# A Nanobody Against a Bacterial Response Regulator: Reading the Interface Mutation by Mutation

Our target was the response regulatory domain of a protein from a bacterial candidate phylum. Domains of this family typically act as phosphorylation-controlled switches in bacterial signaling.

Target sequence: MPTILIADDEPNIVELVRVTLEDERILIVEALDGETALALAETHRPDLVLLDVHLPDVSGLEVCAQLRRDARFASMRIVMLTAAAQDDDVVRGLAAGADHYLTKPFSPVRLLGLIETLLPHSVVWQRG

The binder was a nanobody, a single antibody domain that reaches its target mostly through three loops, CDR1, CDR2 and CDR3. Residues are numbered sequentially along each chain, not by an antibody scheme.

Starting binder sequence: EVQLVESGGGLVQAGGSLRLSCVASGITSLSGRMAWYRQPPGNERDWVATIYLSLPEYADSVKGRFTVSRDNAKNTLYLQMNSLEPEDTATYYCWDHDRLIWGQGTLVTVSS

A model of the two together, with the target as the first chain:
């Protein structure tokens, strides 16, 4: 069963992700800060991480870089969540190792579409 | 079929150099993010270096000694390894991040 970690200190964003994916066979793991996100990544080995750039304890860019340096997470997909599609935040996120970015607020359709692109095997079969 | 084939491994004395190549076939271009990993005998696979487009990043243990580069016209990823140490002994793997494809590996043995 695919596992998605959401690391965002905004409870409404976390709830949006939870509600959007509740009809899928996906395990959702939730973190409100970077330290918790790293600990849960270790424990749950998520297939995809939705990672806010601005976490309360540490930059999401630093979390992304740490995840990318760990060979155990080589296949992990990382999507940065950003408040704006400004070129600097997008460029910094991709340079730190993120696969994509998603501008907040985002629609359920856009979230599902991105997950399907990054994890096609695990998401497509849950909707049939 | 997409395949990654590493070459250039072998036996080398400490202080020596090797250049590893990873040739991609079955595709028209390398992924934007390519990497090298290594697996020392009896140990887990460790990250060595990543190149995102033209921007390299290195593990602390190889920084200053190894250089990752790419030749997009040849669909080839390179790892230049200088000042080799016995601790660099491992099977080296090419990783295509976007396609989630590993190469089959090339063995590097560094003797004292």
């Amino acid at each position: 069963m695919p596992t998605i970690l959401i690391a965002d200190d905004e409870p409404n964003i976390v709830e949006l992700v939870r509600v959007t994916l509740e009809d899928e066979r996906i395990l959702i793991v939730e973190a409100l800060d970077g330290e918790t996100a790293l600990a849960l990544a270790e424990t749950h080995r998520p297939d995809l991480v939705l990672l806010d750039v601005h976490l309360p304890d540490v930059s999401g860019l630093e979390v992304c870089a740490q995840l990318r340096r760990d060979a155990r997470f080589a296949s992990m997909r990382i999507v940065m969540l950003t408040a704006a599609a400004q070129d600097d935040d997008v460029v910094r996120g991709l340079a730190a190792g993120a696969d994509h970015y998603l501008t907040k607020p985002f629609s359920p359709v856009r979230l599902l579409g991105l997950i399907e692109t990054l994890l096609p095997h695990s998401v497509v079969w849950q909707r049939g | 079929e997409v395949q990654l084939v590493e070459s250039g491994g072998g036996l080398v004395q400490a202080g020596g150099s090797l250049r590893l190549s990873c040739v991609a076939s079955g595709i028209t271009s390398l992924s934007g993010r390519m990497a090298w990993y290594r697996q020392p005998p009896g140990n887990e696979r460790d990250w060595v270096a990543t190149i995102y487009l033209s921007l390299p990043e290195y593990a602390d243990s190889v920084k200053g000694r190894f250089t990752v580069s790419r030749d997009n016209a040849k669909n080839t990823l390179y790892l230049q390894m200088n000042s080799l140490e016995p601790e660099d002994t491992a099977t080296y793997y090419c990783w295509d991040h976007d396609r989630l494809i590993w190469g089959q590996g090339t063995l590097v043995t560094v003797s004292s």

All the structures and binding effects in this talk were computed by a prediction model; none was measured in a laboratory.

The target's site combined two characters. One part was small and greasy: L94, A95 and A96 on a helix, running into the loop residues G97 and A98. The other was charged: R68 and R69 on a helix and R77 on a strand, with the acidic D99 nearby. A71, A74 and S75 lay in loops.

In the starting pose, the binder's R33 in CDR1 hydrogen-bonded to the backbone of L94 and lay against G97. In CDR2, Y52 covered L94 and A95, while E57 formed a salt bridge with R69. In CDR3, W95 sat on A74, H97 hydrogen-bonded to R68 and D99, and L100 rested on S75 and R77. D98 made a backbone hydrogen bond to R77 but lay close to the like-charged D99. This design was the first incumbent.

## 1. R to H at position 33, Y to M at position 52

Logged: R to H at position 33 with Y to M at position 52. Predicted affinity for the target: much worsened. The incumbent stayed. The old R33 had held the L94 backbone and the old Y52 had covered L94 and A95. The mutant's pose was too uncertain to show what replaced those contacts. One inference is that M52, flexible and without a ring, covered the greasy patch less well, but the two mutations were not separated.

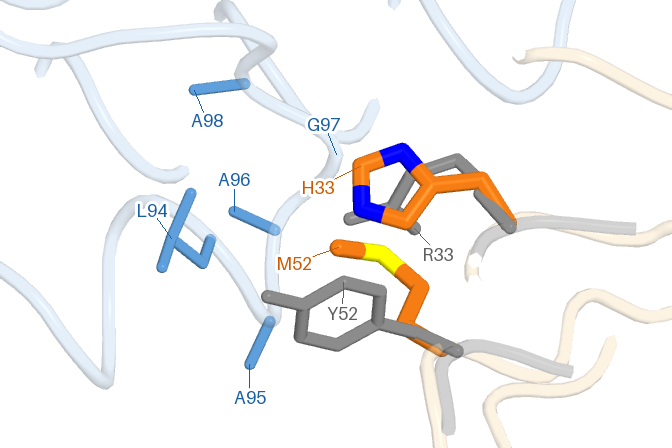
Close-up of R to H at position 33 and Y to M at position 52, with the old side chains gray, the new ones orange and target residues L94, A95, A96, G97 and A98 blue. In every panel, a dashed line is a polar contact in that particular model; the description keeps to bonds found in a majority of the models.

## 2. R to D at position 33, Y to A at position 52, W to R at position 95, D to G at position 98

Incorporating R to D at position 33, Y to A at position 52, W to R at position 95 and D to G at position 98 was predicted to reduce affinity severely. The incumbent held. These positions had supplied contacts to L94, A95, G97, A74 and R77, and no reliable new contacts could be read. A52 is a tiny side chain where a broad ring had been, which plausibly exposed L94 and A95. With four mutations together, the blame cannot be divided.

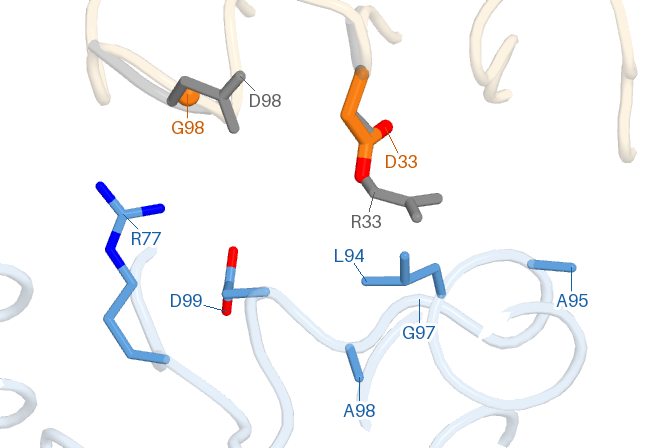
Close-up of R to D at position 33 and D to G at position 98, laid onto the earlier design's pose, with target residues R77, L94, A95, G97, A98 and D99.

## 3. Y to H at position 52, H to V at position 97

Y to H at position 52 and H to V at position 97, when placed in the incumbent, shifted predicted binding very unfavorably. The design was not carried forward. The old H97, in CDR3, had been the busiest residue, with side-chain hydrogen bonds to R68, D99 and the A74 backbone. Valine's side chain cannot hydrogen-bond, so losing that polar network is a reasonable inference. The new pose was not trustworthy enough to confirm it, and H52 may have contributed.

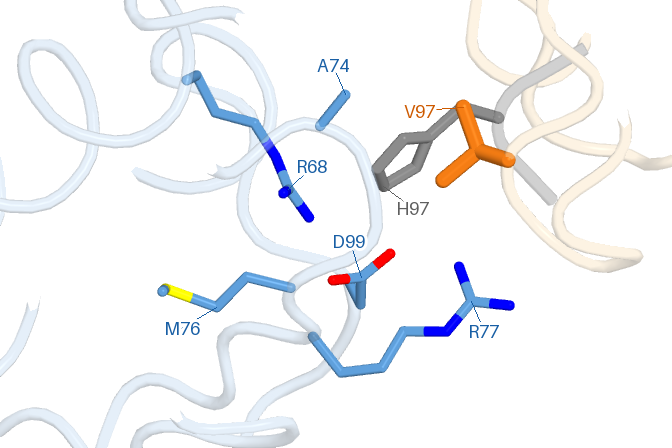
Close-up of H to V at position 97, with target residues R68, A74, M76, R77 and D99.

## 4. E to N at position 57, L to F at position 100

The model suggested that E to N at position 57 with L to F at position 100 left affinity for the target about where it was. The incumbent was kept. N57, in CDR2, lost the salt bridge with R69 and only grazed A95. F100, in CDR3, kept S75 and R77 and also reached P120 and V123. Elsewhere, R33 gained a hydrogen bond to the A98 backbone, W95 gained one to the A74 backbone, and H97 touched R77. Perhaps the larger greasy ring offset the lost charge pair, though the pair of mutations cannot prove it.

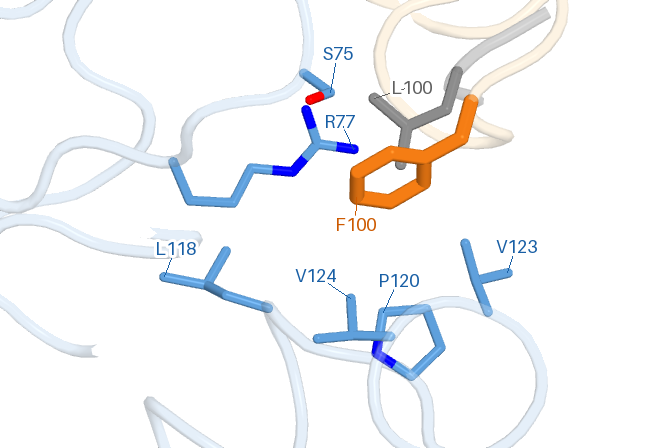
Close-up of L to F at position 100, with target residues S75, R77, L118, P120, V123 and V124.

## 5. Y to F at position 52, L to F at position 100

Seemingly, the mutant with Y to F at position 52 and L to F at position 100 had about the same predicted affinity for the target as the incumbent, which remained in place. F52 still covered L94 but no longer A95, and F100 kept S75 and R77. H97 gained contact with R77 but lost its hydrogen bond to R68, and the backbone bond from D98 to R77 disappeared. Phenylalanine keeps the aromatic ring at position 52, which may be why this change was tolerated here.

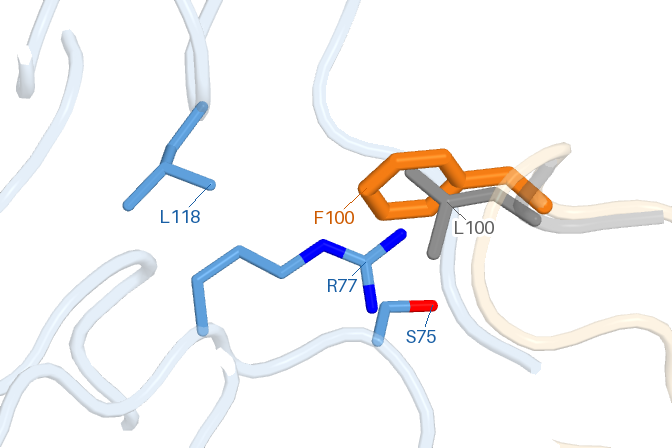
Close-up of L to F at position 100, with target residues S75, R77 and L118.

## 6. W to F at position 95, H to E at position 97, D to E at position 98, L to R at position 100

With W to F at position 95, H to E at position 97, D to E at position 98 and L to R at position 100 applied to the binder, predicted binding went down steeply. The incumbent survived. All four mutations fell in CDR3, where the old residues had touched A74, R68, D99, S75 and R77. The replacement contacts could not be resolved. The likeliest liability is E97, which put a negative charge where H97 had been bonding to the acidic D99, but that is an inference from a crowded mutant.

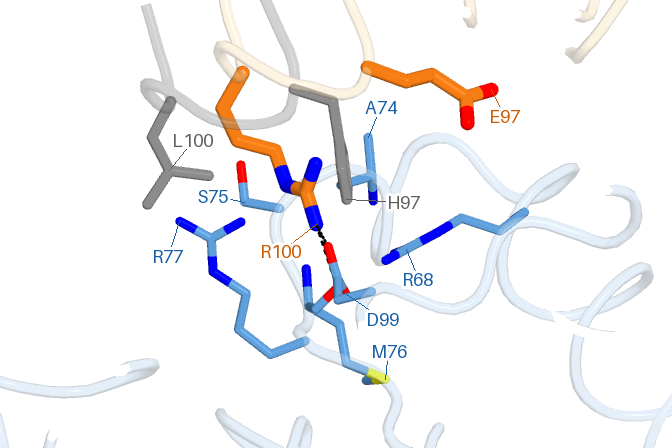
Close-up of L to R at position 100 and H to E at position 97, with target residues R68, A74, S75, M76, R77 and D99.

## 7. E to S at position 57, D to L at position 98

Logged: E to S at position 57 with D to L at position 98. Predicted affinity for the target: worsened. The incumbent was unchanged. S57 could no longer pair its charge with R69, and L98 removed an acid that had sat uncomfortably near D99. The first loss sounds like an explanation, but N57 had lost the same salt bridge in a mutant that broke even. With no dependable pose, the contacts do not settle the cause.

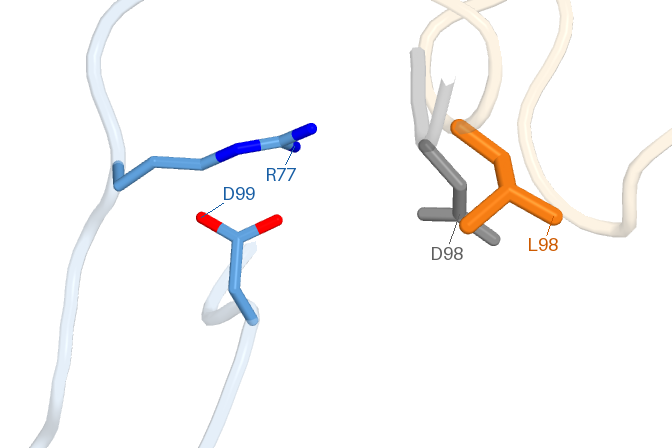
Close-up of D to L at position 98, with target residues R77 and D99.

## 8. R to P at position 33, H to S at position 97, D to P at position 98, L to P at position 100

Incorporating R to P at position 33, H to S at position 97, D to P at position 98 and L to P at position 100 was predicted to reduce affinity by a wide margin. None of it was carried forward. The old contacts had run from L94 and G97 across to R68, R77 and D99, and the model could not place the new ones with confidence. Serine is polar but much shorter than histidine, so S97 may have fallen short of R68 and D99. Three stiff prolines came with it, so no single mutation can be blamed.

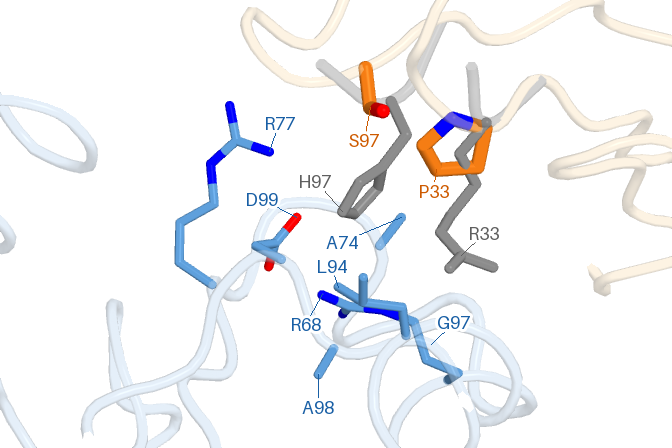
Close-up of H to S at position 97 and R to P at position 33, laid onto the earlier design's pose, with target residues R68, A74, R77, L94, G97, A98 and D99.

## 9. R to K at position 33, Y to L at position 52

R to K at position 33 and Y to L at position 52, when placed in the incumbent, shifted predicted binding far in the unfavorable direction. The incumbent stayed. K33 kept the positive charge of R33, so charge alone did not preserve the interface. L52 is greasy, like the L94 and A95 beneath it, but it lacks the flat ring of Y52, which may have mattered. The contacts in the new pose were too unsure to say more.

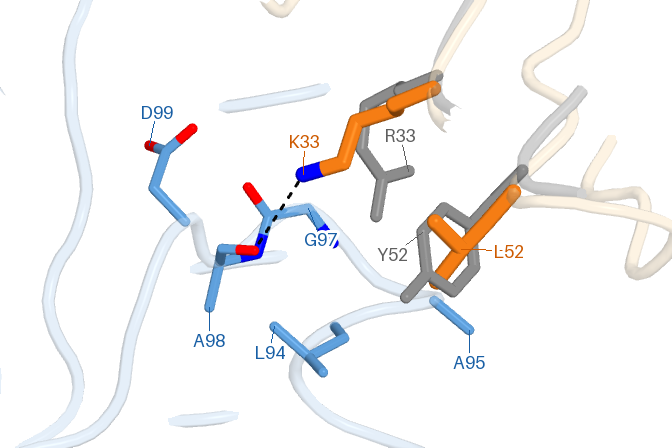
Close-up of R to K at position 33 and Y to L at position 52, with target residues L94, A95, G97, A98 and D99.

## 10. Y to V at position 52, H to Y at position 97, D to Y at position 98, L to Y at position 100

The model suggested that Y to V at position 52, with H to Y at position 97, D to Y at position 98 and L to Y at position 100, left affinity for the target lower than before. The incumbent was retained. Position 52 lost its ring, while CDR3 acquired three bulky ones in a row where H97, D98 and L100 had met R68, R77 and D99. Crowding is a possible reason, but the uncertain pose leaves it open.

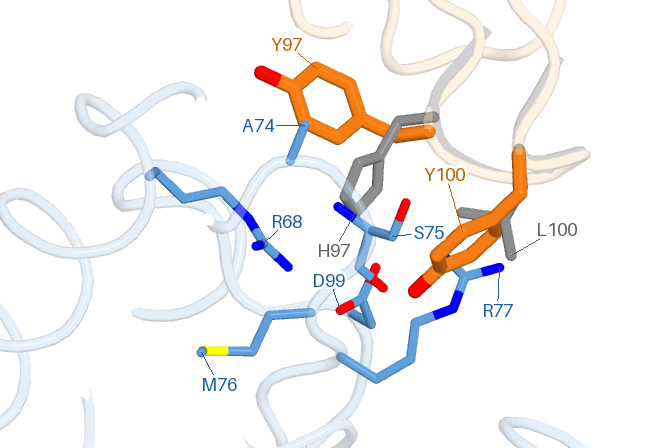
Close-up of H to Y at position 97 and L to Y at position 100, laid onto the earlier design's pose, with target residues R68, A74, S75, M76, R77 and D99.

## 11. E to A at position 57, W to T at position 95

Seemingly, the mutant with E to A at position 57 and W to T at position 95 had a much lower predicted affinity for the target than the incumbent, which stayed. A57 gave up the charge pairing with R69. T95 replaced the broad ring that had covered A74 with a small side chain, and that lost surface is the more suggestive change. Neither mutation was tested alone, and no firm new contacts emerged.

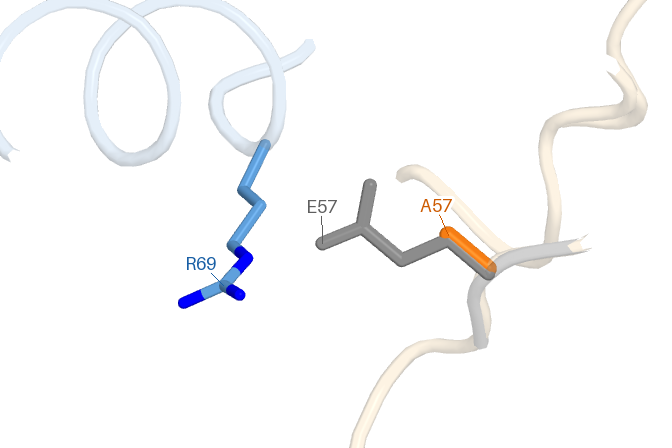
Close-up of E to A at position 57, laid onto the earlier design's pose, with target residue R69.

## 12. R to Y at position 33, T to N at position 50

With R to Y at position 33 and T to N at position 50 applied to the binder, predicted binding went up by a large margin. This mutant became the incumbent, carrying Y33 and N50 forward. Y33 gave up the hydrogen bond to the L94 backbone but kept G97 and added R68. N50, in CDR2, had only fleeting contact with R69 and A95, where T50 had none that lasted. D98 lost its backbone bond to R77 and its awkward closeness to D99. A neutral ring plausibly suits the neighborhood of R68 better than a positive charge, though the pair shares the credit.

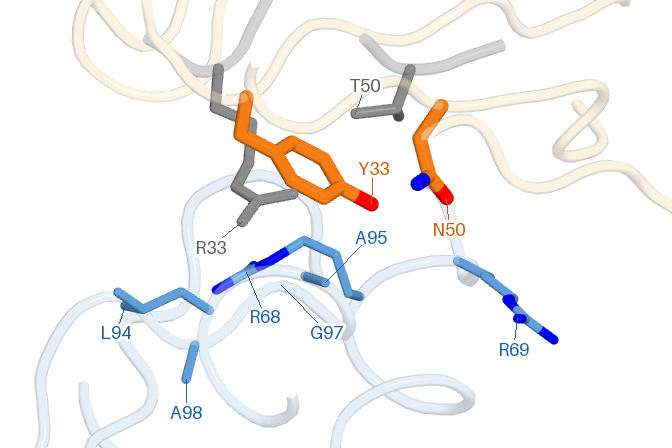
Close-up of R to Y at position 33 and T to N at position 50, with target residues R68, R69, L94, A95, G97 and A98.

## 13. L to Y at position 55, E to F at position 57

Logged: L to Y at position 55 with E to F at position 57, on the new incumbent. Predicted affinity for the target: much worsened. The mutant was dropped. L55, in CDR2, had only brushed A95, and E57 had paired with R69. Both replacements were large rings, and F57 also lacked the negative charge. Excess bulk is one plausible reason, but the unreliable pose cannot confirm it or separate the two.

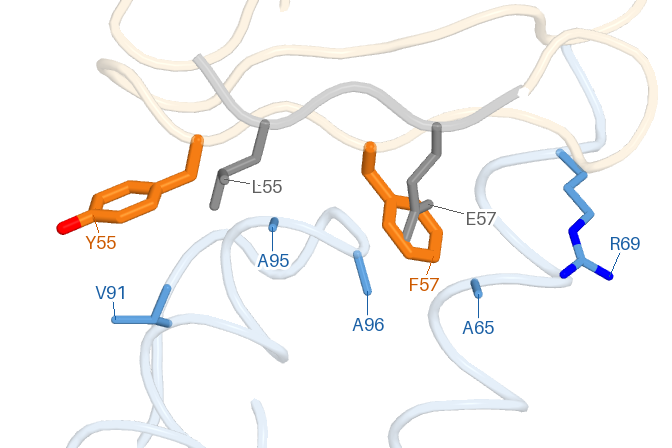
Close-up of E to F at position 57 and L to Y at position 55, with target residues A65, R69, V91, A95 and A96.

## 14. Y to K at position 52

Incorporating Y to K at position 52 was predicted to reduce affinity drastically. The incumbent stayed. This mutation came alone, so the effect belongs to position 52. Y52 had covered L94 and A95, whereas K52 offered a charged, flexible chain to a greasy patch. That mismatch is the natural inference, even though the new pose was too doubtful to display it.

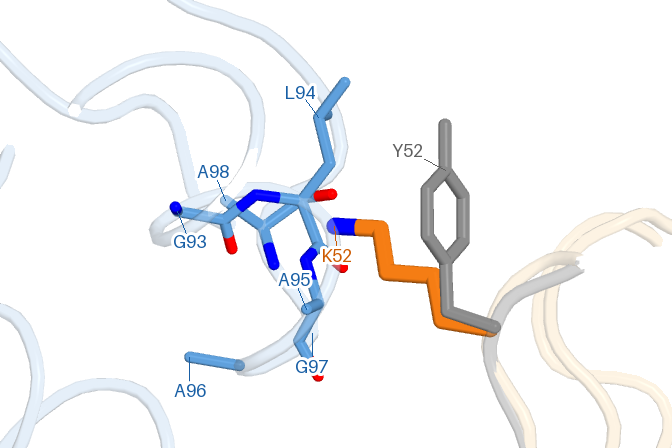
Close-up of Y to K at position 52, laid onto the earlier design's pose, with target residues G93, L94, A95, A96, G97 and A98.

## 15. L to K at position 100

L to K at position 100, when placed in the incumbent, shifted predicted binding strongly in its favor. K100 joined Y33 and N50 in the new incumbent. It kept L100's contacts with S75 and R77 and added a salt bridge with D99, despite lying near the like-charged R68 and R77. Around it, Y33 exchanged R68 for A95, W95 reached S75, and H97 gained a hydrogen bond to the G97 backbone while losing the one to R68. Pairing with the target's acid is the likely reason for the gain, and this mutation was tested alone.

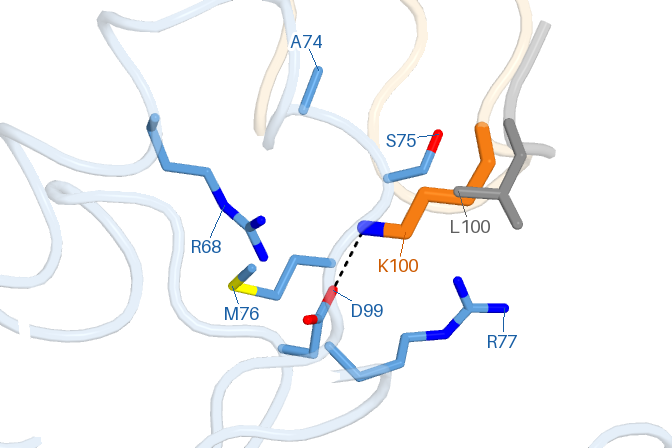
Close-up of L to K at position 100, with target residues R68, A74, S75, M76, R77 and D99.

## 16. Y to F at position 52

The model suggested that Y to F at position 52 left affinity for the target lower than before. The incumbent kept its tyrosine. F52 covered L94 and A95 just as Y52 had, so the listed contacts do not explain the drop. The only chemical difference was the missing hydroxyl.

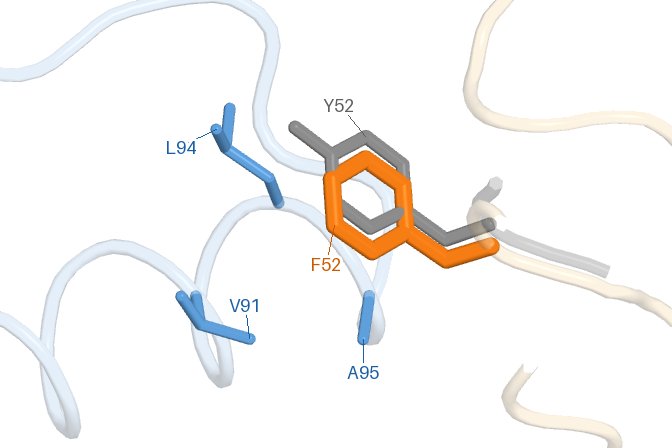
Close-up of Y to F at position 52, with target residues V91, L94 and A95.

## 17. Y to F at position 52, P to T at position 56, H to N at position 97, R to H at position 99

Seemingly, the mutant with Y to F at position 52, P to T at position 56, H to N at position 97 and R to H at position 99 had a higher predicted affinity for the target than the incumbent, so all four were carried forward. N97 kept the bonds of H97 to D99 and the G97 backbone and added one to R68. F52 still covered L94 and A95; T56 and H99 had no steady contact with the target. Y33 regained R68 and met A96, L55 settled on A95, and W95 let go of S75. The small, polar N97 may have helped, but the gain belongs to the group, and F52 alone had lowered the prediction.

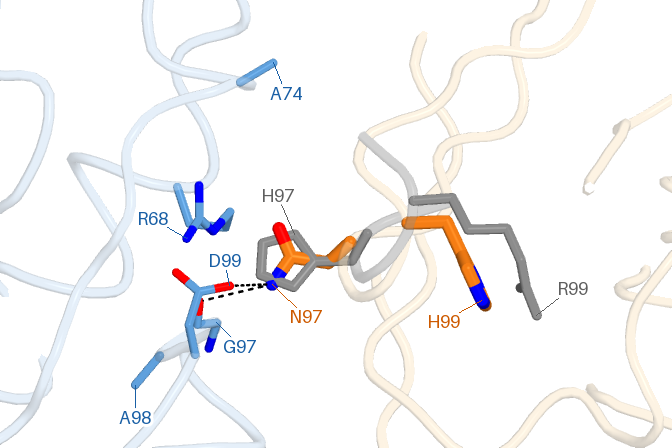
Close-up of H to N at position 97 and R to H at position 99, with target residues R68, A74, G97, A98 and D99.

## 18. Y to W at position 33, N to D at position 97

With Y to W at position 33 and N to D at position 97 applied to the binder, predicted binding went down heavily. The incumbent stayed. W33 kept R68, A95 and G97, lost A96, and gained a hydrogen bond to the A95 backbone. D97 formed a salt bridge with R68 but sat close to the like-charged D99, and K100 added a bond to the A74 backbone. Repulsion between D97 and D99 is a plausible cause, though W33 was not tested separately.

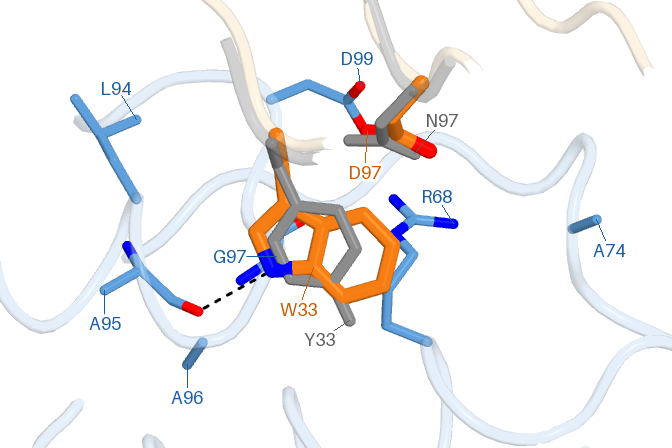
Close-up of Y to W at position 33 and N to D at position 97, with target residues R68, A74, L94, A95, A96, G97 and D99.

## What this target wants from a binder

The best design overall was mutant 17. It carries Y33, N50, F52, T56, N97, H99 and K100, and its predicted affinity is far higher than that of the starting binder.

Final binder sequence: EVQLVESGGGLVQAGGSLRLSCVASGITSLSGYMAWYRQPPGNERDWVANIFLSLTEYADSVKGRFTVSRDNAKNTLYLQMNSLEPEDTATYYCWDNDHKIWGQGTLVTVSS

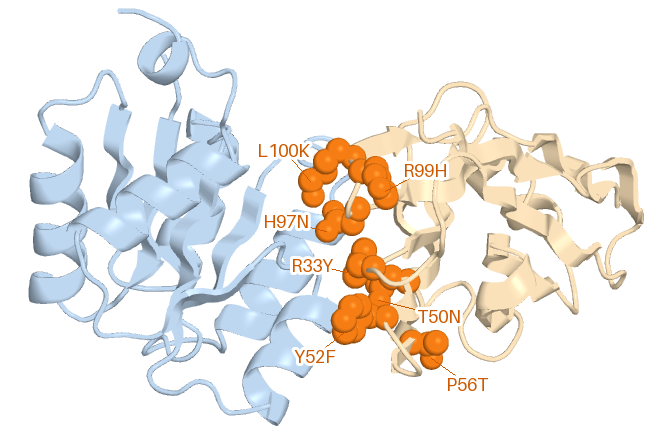
The whole final complex, with the target pale blue, the binder pale orange, and the side chains that differ from the start shown as orange spheres.

The clearest lesson comes from position 100. The predictions favor lysine there, able to pair with the target's D99 while resting on S75 and R77. Phenylalanine merely broke even in two pairs, and arginine, proline and tyrosine appeared only in losing groups, so their own effects remain unknown.

Position 52 needs an aromatic side chain over L94 and A95. Lysine failed there alone, and methionine, alanine, leucine, valine and histidine all sat in losing combinations. Choosing between tyrosine and phenylalanine is harder: phenylalanine lost alone, yet belonged to the best group.

At position 33, the predictions favor a neutral tyrosine beside R68, A95, A96 and G97, although its gain was shared with N50. At position 97, a compact polar side chain that can bond to both R68 and D99 looks best. Acids there came only with losses, which fits the nearby D99, but never alone.

W95 is worth keeping over A74, since every mutant that replaced it lost, always in company. The framework residues Y37, R45, W47 and W102 complete the predicted interface around R68, R69, A71 and A74. E57 is less certain: its pairing with R69 looks sensible, yet asparagine broke even there alongside F100, and the salt bridge is absent from the final predicted contacts.

In short, the predictions favor aromatic cover for the greasy helix end, a positive charge for D99, and a small polar bridge between R68 and D99. They advise against putting a charge over L94 and A95, and more tentatively against placing another acid beside D99.